# Tuning a minibinder against the strands of CcmA

A glutamate flanked by a valine and an isoleucine marks this site on CcmA, a Bacteroidota protein involved in cell shape determination. It places a negative charge on a strand that also offers hydrophobic side chains and a backbone available for pairing.

Target sequence: MRNSKSKSKSDHSIESQPIDTVIGTDILFKGDIRGESIIRVDGTVEGNLSLSKGIVVGEKAKVTGNLKSDRIIIYGSISGDIECKELNIKSSGTVNGNIQADNVEIEMGGKYNGNLSMQPSPPLHRQKTKKTAESNG

Starting 70-residue minibinder: PPPPAKSFQLNVNGINLNAWLDPDGRPYVIKDNPDVEVRAREEDGVIILEIILPDEVPVLRLRDPSAAAQ

All structures and shifts in binding described here came from computation, not experiment.

In the starting model, binder strand 6 paired with the target through backbone hydrogen bonds from R61 and R63, whose side chains formed salt bridges with the target's glutamate, E105. Binder strand 1 paired with target Y112 and G114, while its F8, L10 and V12 supplied hydrophobic packing. Each step below mutated the best design so far and was compared with it.

## Step 1. L10Q/R61F

The L10Q/R61F variant was predicted to bind far worse. Binder L10 had packed on target I106, and binder R61 had bridged to E105. No reliable pose emerged, plausibly because a hydrophobic contact became polar while a complementary charge disappeared.

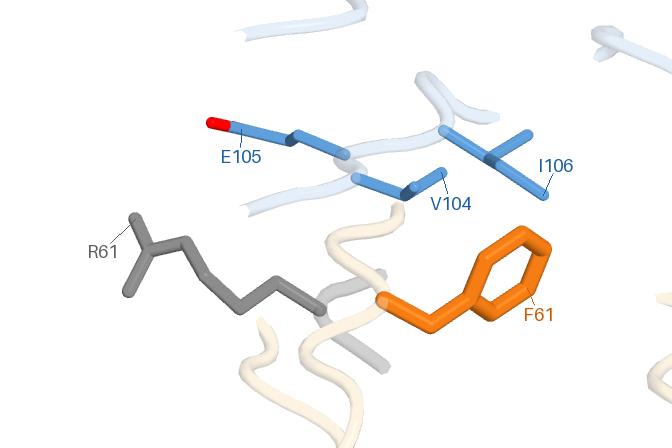
R61F overlaid on the earlier pose, with the old side chain gray, the new one orange and target V104, E105 and I106 blue. Each close-up shows one of several predicted models, with close polar atoms joined by dashes; the discussion ignores those that don't recur across predictions.

## Step 2. F8K/L60M

With F8K/L60M, predicted binding was greatly reduced. The binder's F8 ring had rested on target E107 and M108, and its L60 on V104 and I106. Charged lysine and flexible methionine may have fitted these surfaces poorly, but the complex was too uncertain to show how.

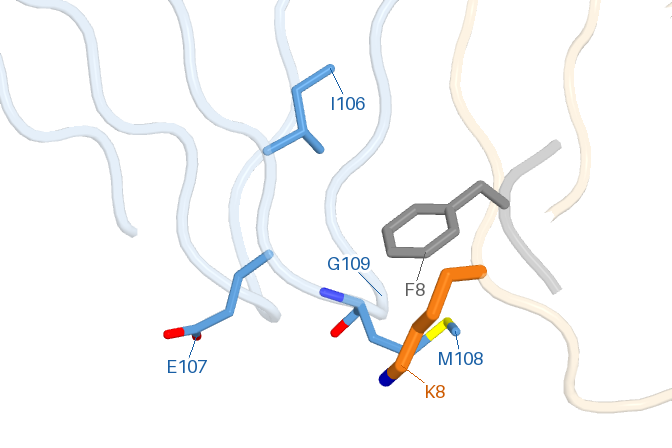
F8K superimposed on the earlier pose beside target I106, E107 and M108.

## Step 3. V12W/L53F

V12W/L53F was expected to reduce affinity. Binder V12 had packed on target Y112 and L116; tryptophan instead lay against N115 and L116, hydrogen bonding to the latter's backbone. The pose shifted, binder N13 lost its packing on L116, and position 53 in strand 5 no longer grazed that residue. The indole may have been too bulky for valine's place.

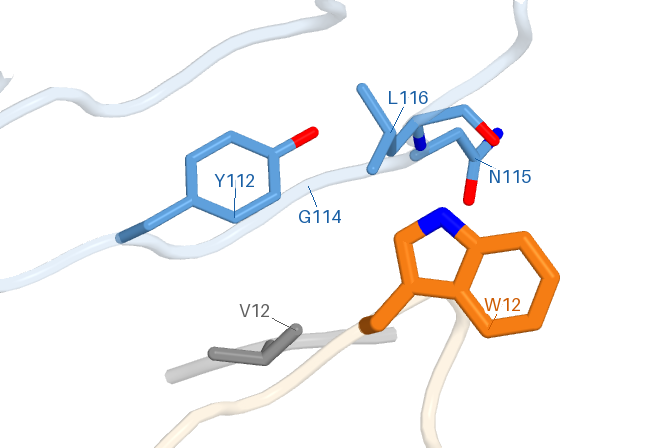
V12W with target Y112, G114, N115 and L116.

## Step 4. F8I/R61Q

Predicted binding fell sharply with F8I/R61Q, and the binder could not be placed reliably. Isoleucine kept position 8 hydrophobic but offered target E107 and M108 no flat ring. Glutamine kept position 61 polar but could not form a salt bridge with target E105. Either loss could have mattered.

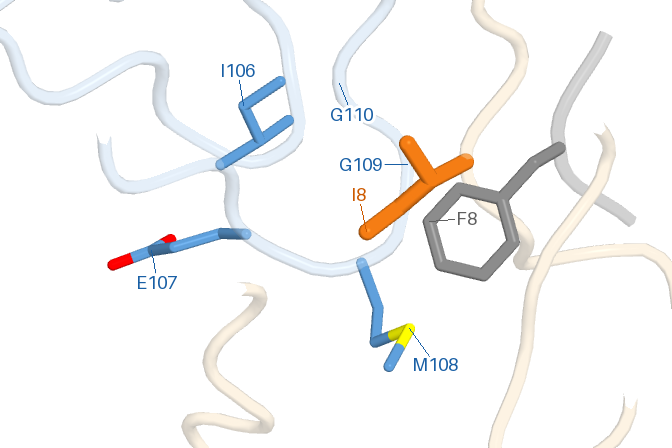
F8I beside target residues I106 through G110.

## Step 5. N11S/E56Q

N11S/E56Q was predicted to bind better. Binder S11 retained the backbone pairing with target Y112 and G114 and added a hydrogen bond and packing with N113, while binder L10 gained contact with Y112. In strand 6, Q56 gave up glutamate's hydrogen bond to the target M118 backbone and only brushed L116 and S117. The gains along strand 1 may have outweighed that loss, and both mutations were carried forward.

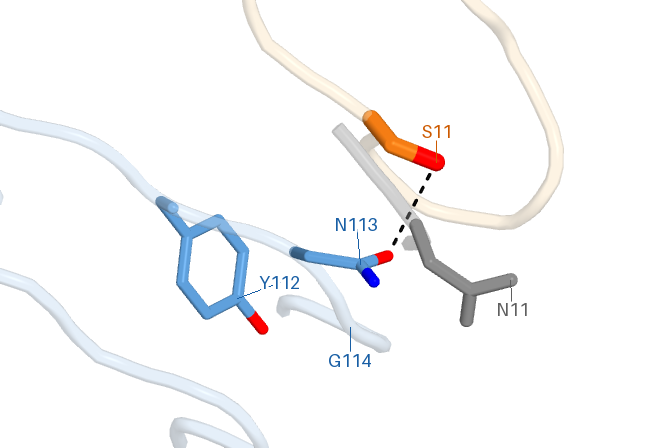
N11S with target Y112, N113 and G114.

## Step 6. Q9R/N33D

With Q9R/N33D, predicted binding was greatly improved. Neither position, in strand 1 and a loop respectively, touched the target steadily before or after, so their own contacts did not explain the result. The pose shifted, bringing binder N13, Q56 and P58 against target N115, S117 and L116 respectively, while binder L10 left Y112. This variant became the best design so far.

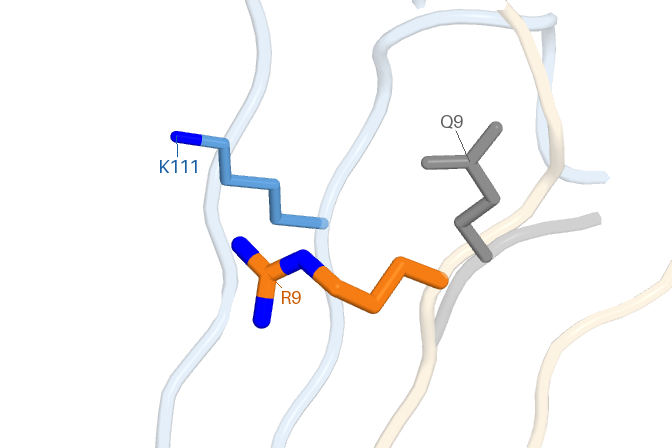
Q9R shown with target K111.

## Step 7. F8W/D64L

F8W/D64L was expected to reduce affinity severely. Binder F8 and the loop residue D64 had both packed on target M108, and their replacements gave no dependable pose. A larger ring may have crowded the methionine, or leucine may have unsettled the loop.

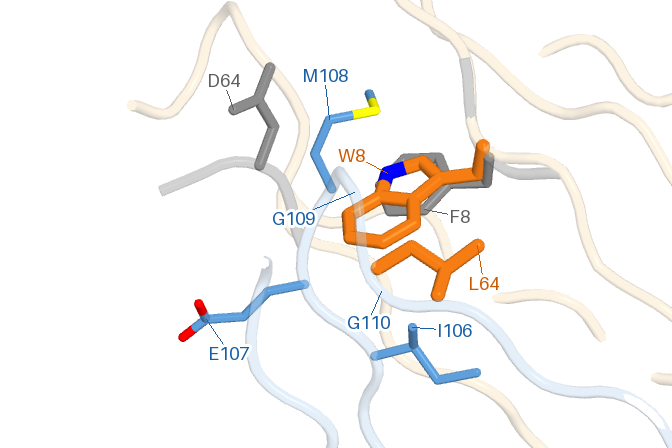
F8W/D64L laid onto the earlier pose near target I106 through G110.

## Step 8. S7P/L10M

The S7P/L10M variant was predicted to bind worse. Binder loop position 7 grazed target M108 with either side chain. In a shifted pose, binder M10 only skimmed target I106 and Y112, whereas leucine had packed on I106. Its branched shape may have fitted better, although proline could also have constrained the loop.

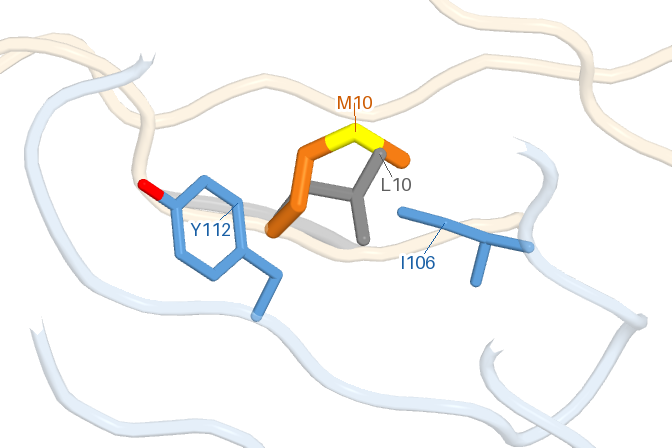
L10M near target I106 and Y112, with the old binder laid onto the new pose.

## Step 9. S7F/F8D

Predicted binding was much reduced by S7F/F8D, and no convincing complex formed. Aspartate replaced the binder ring that had lain against target E107 and M108, potentially setting like charges together. A new ring at position 7, previously at the fringe of M108, did not compensate.

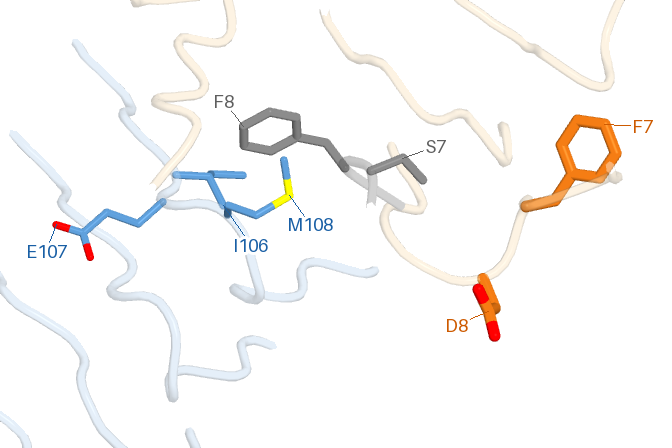
S7F/F8D overlaid on the earlier pose beside target I106, E107 and M108.

## Step 10. K6F/R63A

K6F/R63A was predicted to bind far worse, leaving the pose unresolved. The binder's loop residue K6 had packed on target M108, and its R63 had both packed on and bridged to E105. Alanine could in principle preserve backbone pairing, but lacked arginine's reach and charge.

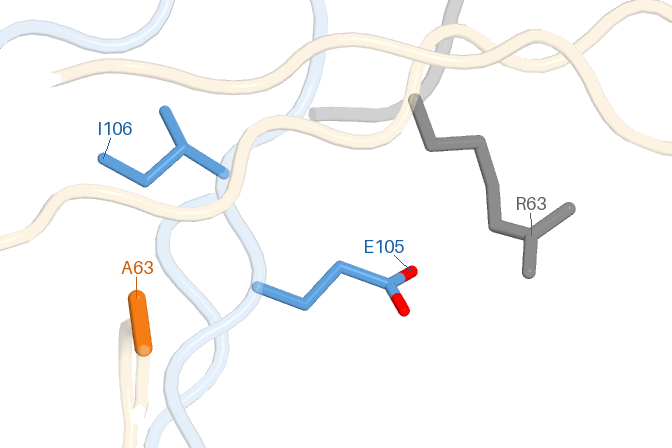
R63A placed on the earlier pose with target E105 and I106.

## Step 11. L62D/R63H

A large loss of affinity was expected from L62D/R63H. Aspartate put a charge where binder L62 had covered target I106, while the shorter, mostly neutral histidine was probably a poor partner for target E105. No trustworthy pose remained.

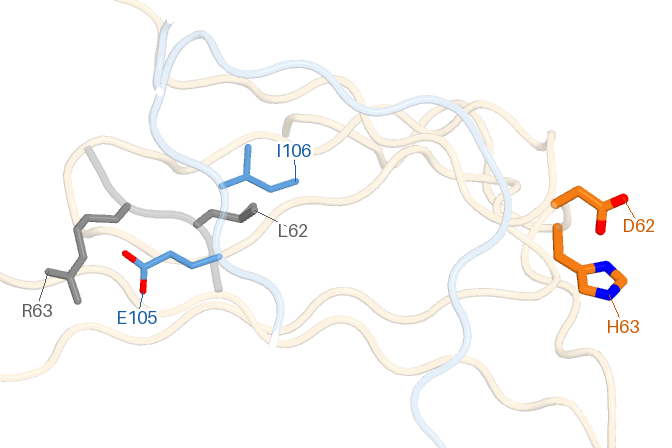
L62D/R63H superimposed on the earlier pose near target E105 and I106.

## Step 12. N13D/R63T

N13D/R63T greatly reduced predicted binding, and the binder's placement became uncertain. Its loop residue N13 had hydrogen bonded to the backbone of target G114 and L116 and packed on N115. Aspartate lacked the side-chain hydrogen bond donor, and threonine at 63 could not bridge to target E105; both may have contributed.

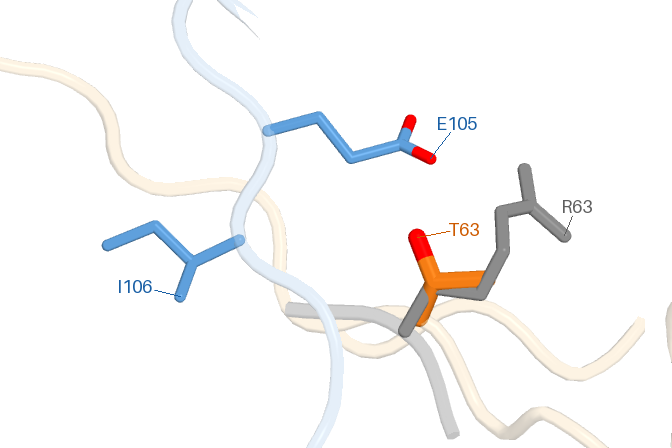
R63T laid onto the earlier pose beside target E105 and I106.

## Step 13. F8M/R61E

The F8M/R61E variant was predicted to bind much worse and had no settled pose. It removed the binder's ring from target E107 and M108 and reversed a charge facing E105, probably turning attraction into repulsion.

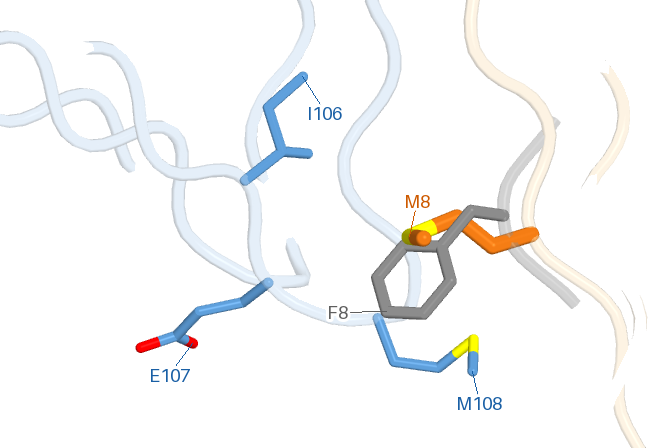
F8M overlaid on the earlier pose with target I106, E107 and M108.

## Step 14. R61W/P65E

R61W/P65E was expected to reduce affinity greatly. Binder W61 kept the backbone bonds to target V104 and I106 and still packed on E105, but the salt bridge was gone. The pose shifted, binder F8 left target E107, and loop residue E65 only grazed E107 where proline had packed. Strand pairing apparently did not suffice when the charges were less complementary.

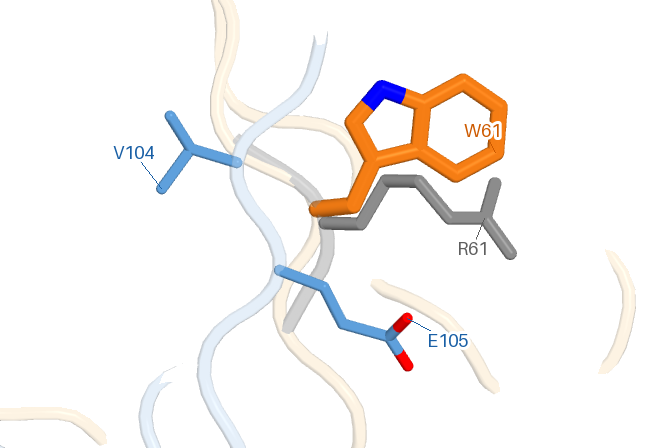
R61W beside target V104 and E105.

## Step 15. F8Y/V12P

Predicted binding dropped steeply with F8Y/V12P, and no reliable complex emerged. Tyrosine added a hydroxyl near target E107 and M108. Proline replaced the binder valine that had packed on Y112 and L116 and, having a constrained backbone with no amide hydrogen, may have distorted strand 1.

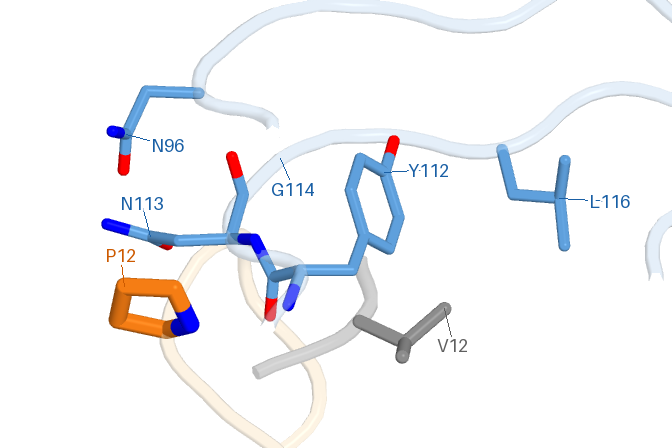
V12P placed on the earlier pose near target Y112, N113, G114 and L116.

## Step 16. S11R/D64L

S11R/D64L was predicted to bind far worse, with no dependable pose. The binder lost the serine that had hydrogen bonded to target N113 and the aspartate that had packed on M108. D64L had also appeared in step 7, which cast suspicion on it without isolating it.

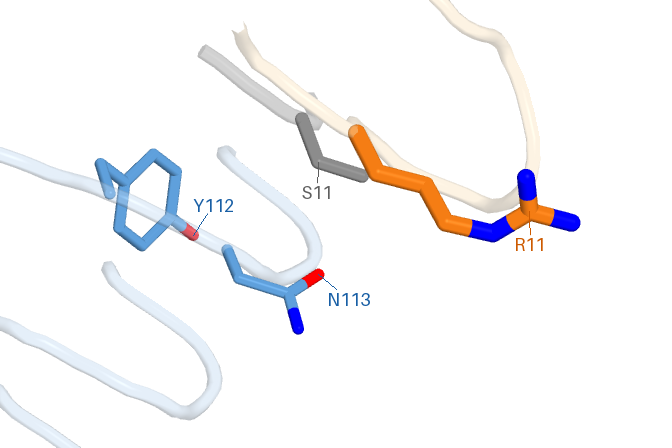
S11R superimposed on the earlier pose beside target Y112 and N113.

## Step 17. S11R/P58I

S11R/P58I was expected to enhance affinity, and both mutations were kept. Binder R11 preserved the backbone pairing and the packing on target N113, though not serine's hydrogen bond. In strand 6, I58 packed on target L116 as proline had. Binder D55 gained a backbone hydrogen bond to target Q119, while binder V12 and L60 lost packing on L116. Isoleucine may have suited the strand better than proline. Arginine's acceptance here further implicated D64L in step 16.

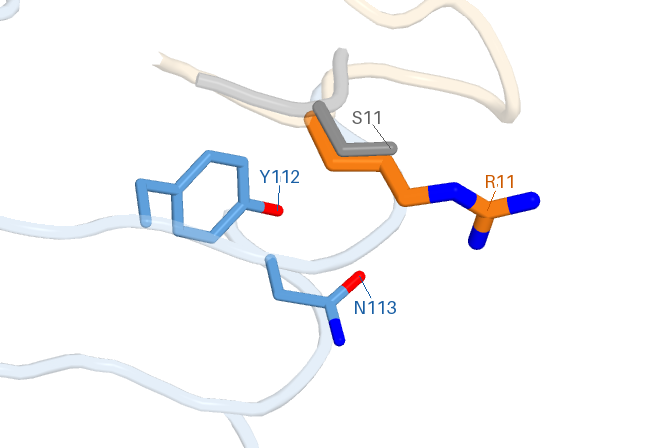
S11R with target Y112 and N113.

## What this target wants from a binder

The best design overall came from step 17. It carried Q9R/N11R/N33D/E56Q/P58I relative to the start and was predicted to bind far better than that design.

Final sequence: PPPPAKSFRLRVNGINLNAWLDPDGRPYVIKDDPDVEVRAREEDGVIILEIILPDQVIVLRLRDPSAAAQ

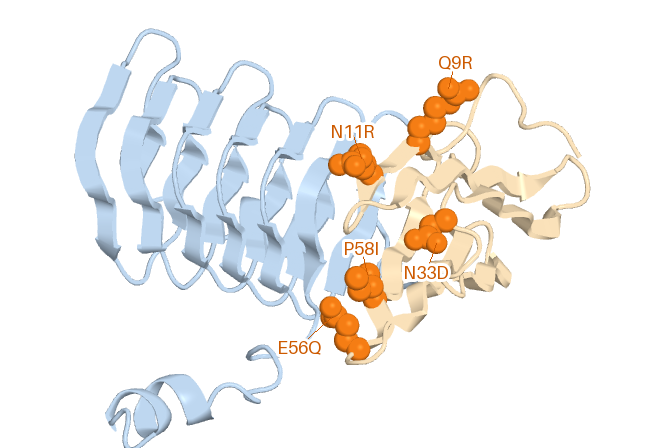
The final complex, with the target pale blue, the binder pale orange and side chains differing from the start as orange spheres.

The predictions favored backbone pairing along both target segments, with binder R61 and R63 facing E105. They also favored hydrophobic cover from the binder: phenylalanine at 8 against target E107 and M108, leucines at 10 and 62 against I106, leucine at 60 against V104, and compact valine at 12 against Y112. In the binder's loops, N13 met the target backbone, K6 and D64 met M108, and P65 met E107. Every variant altering these residues fared worse, although paired mutations left individual contributions uncertain.

Predicted gains came instead from pairs that placed serine or arginine at binder position 11, glutamine at 56 and isoleucine at 58, and from Q9R/N33D outside the steady contacts. The predictions argued against removing the positive charges facing E105, replacing the F8 ring, putting polar groups on I106, or introducing bulk or proline at position 12.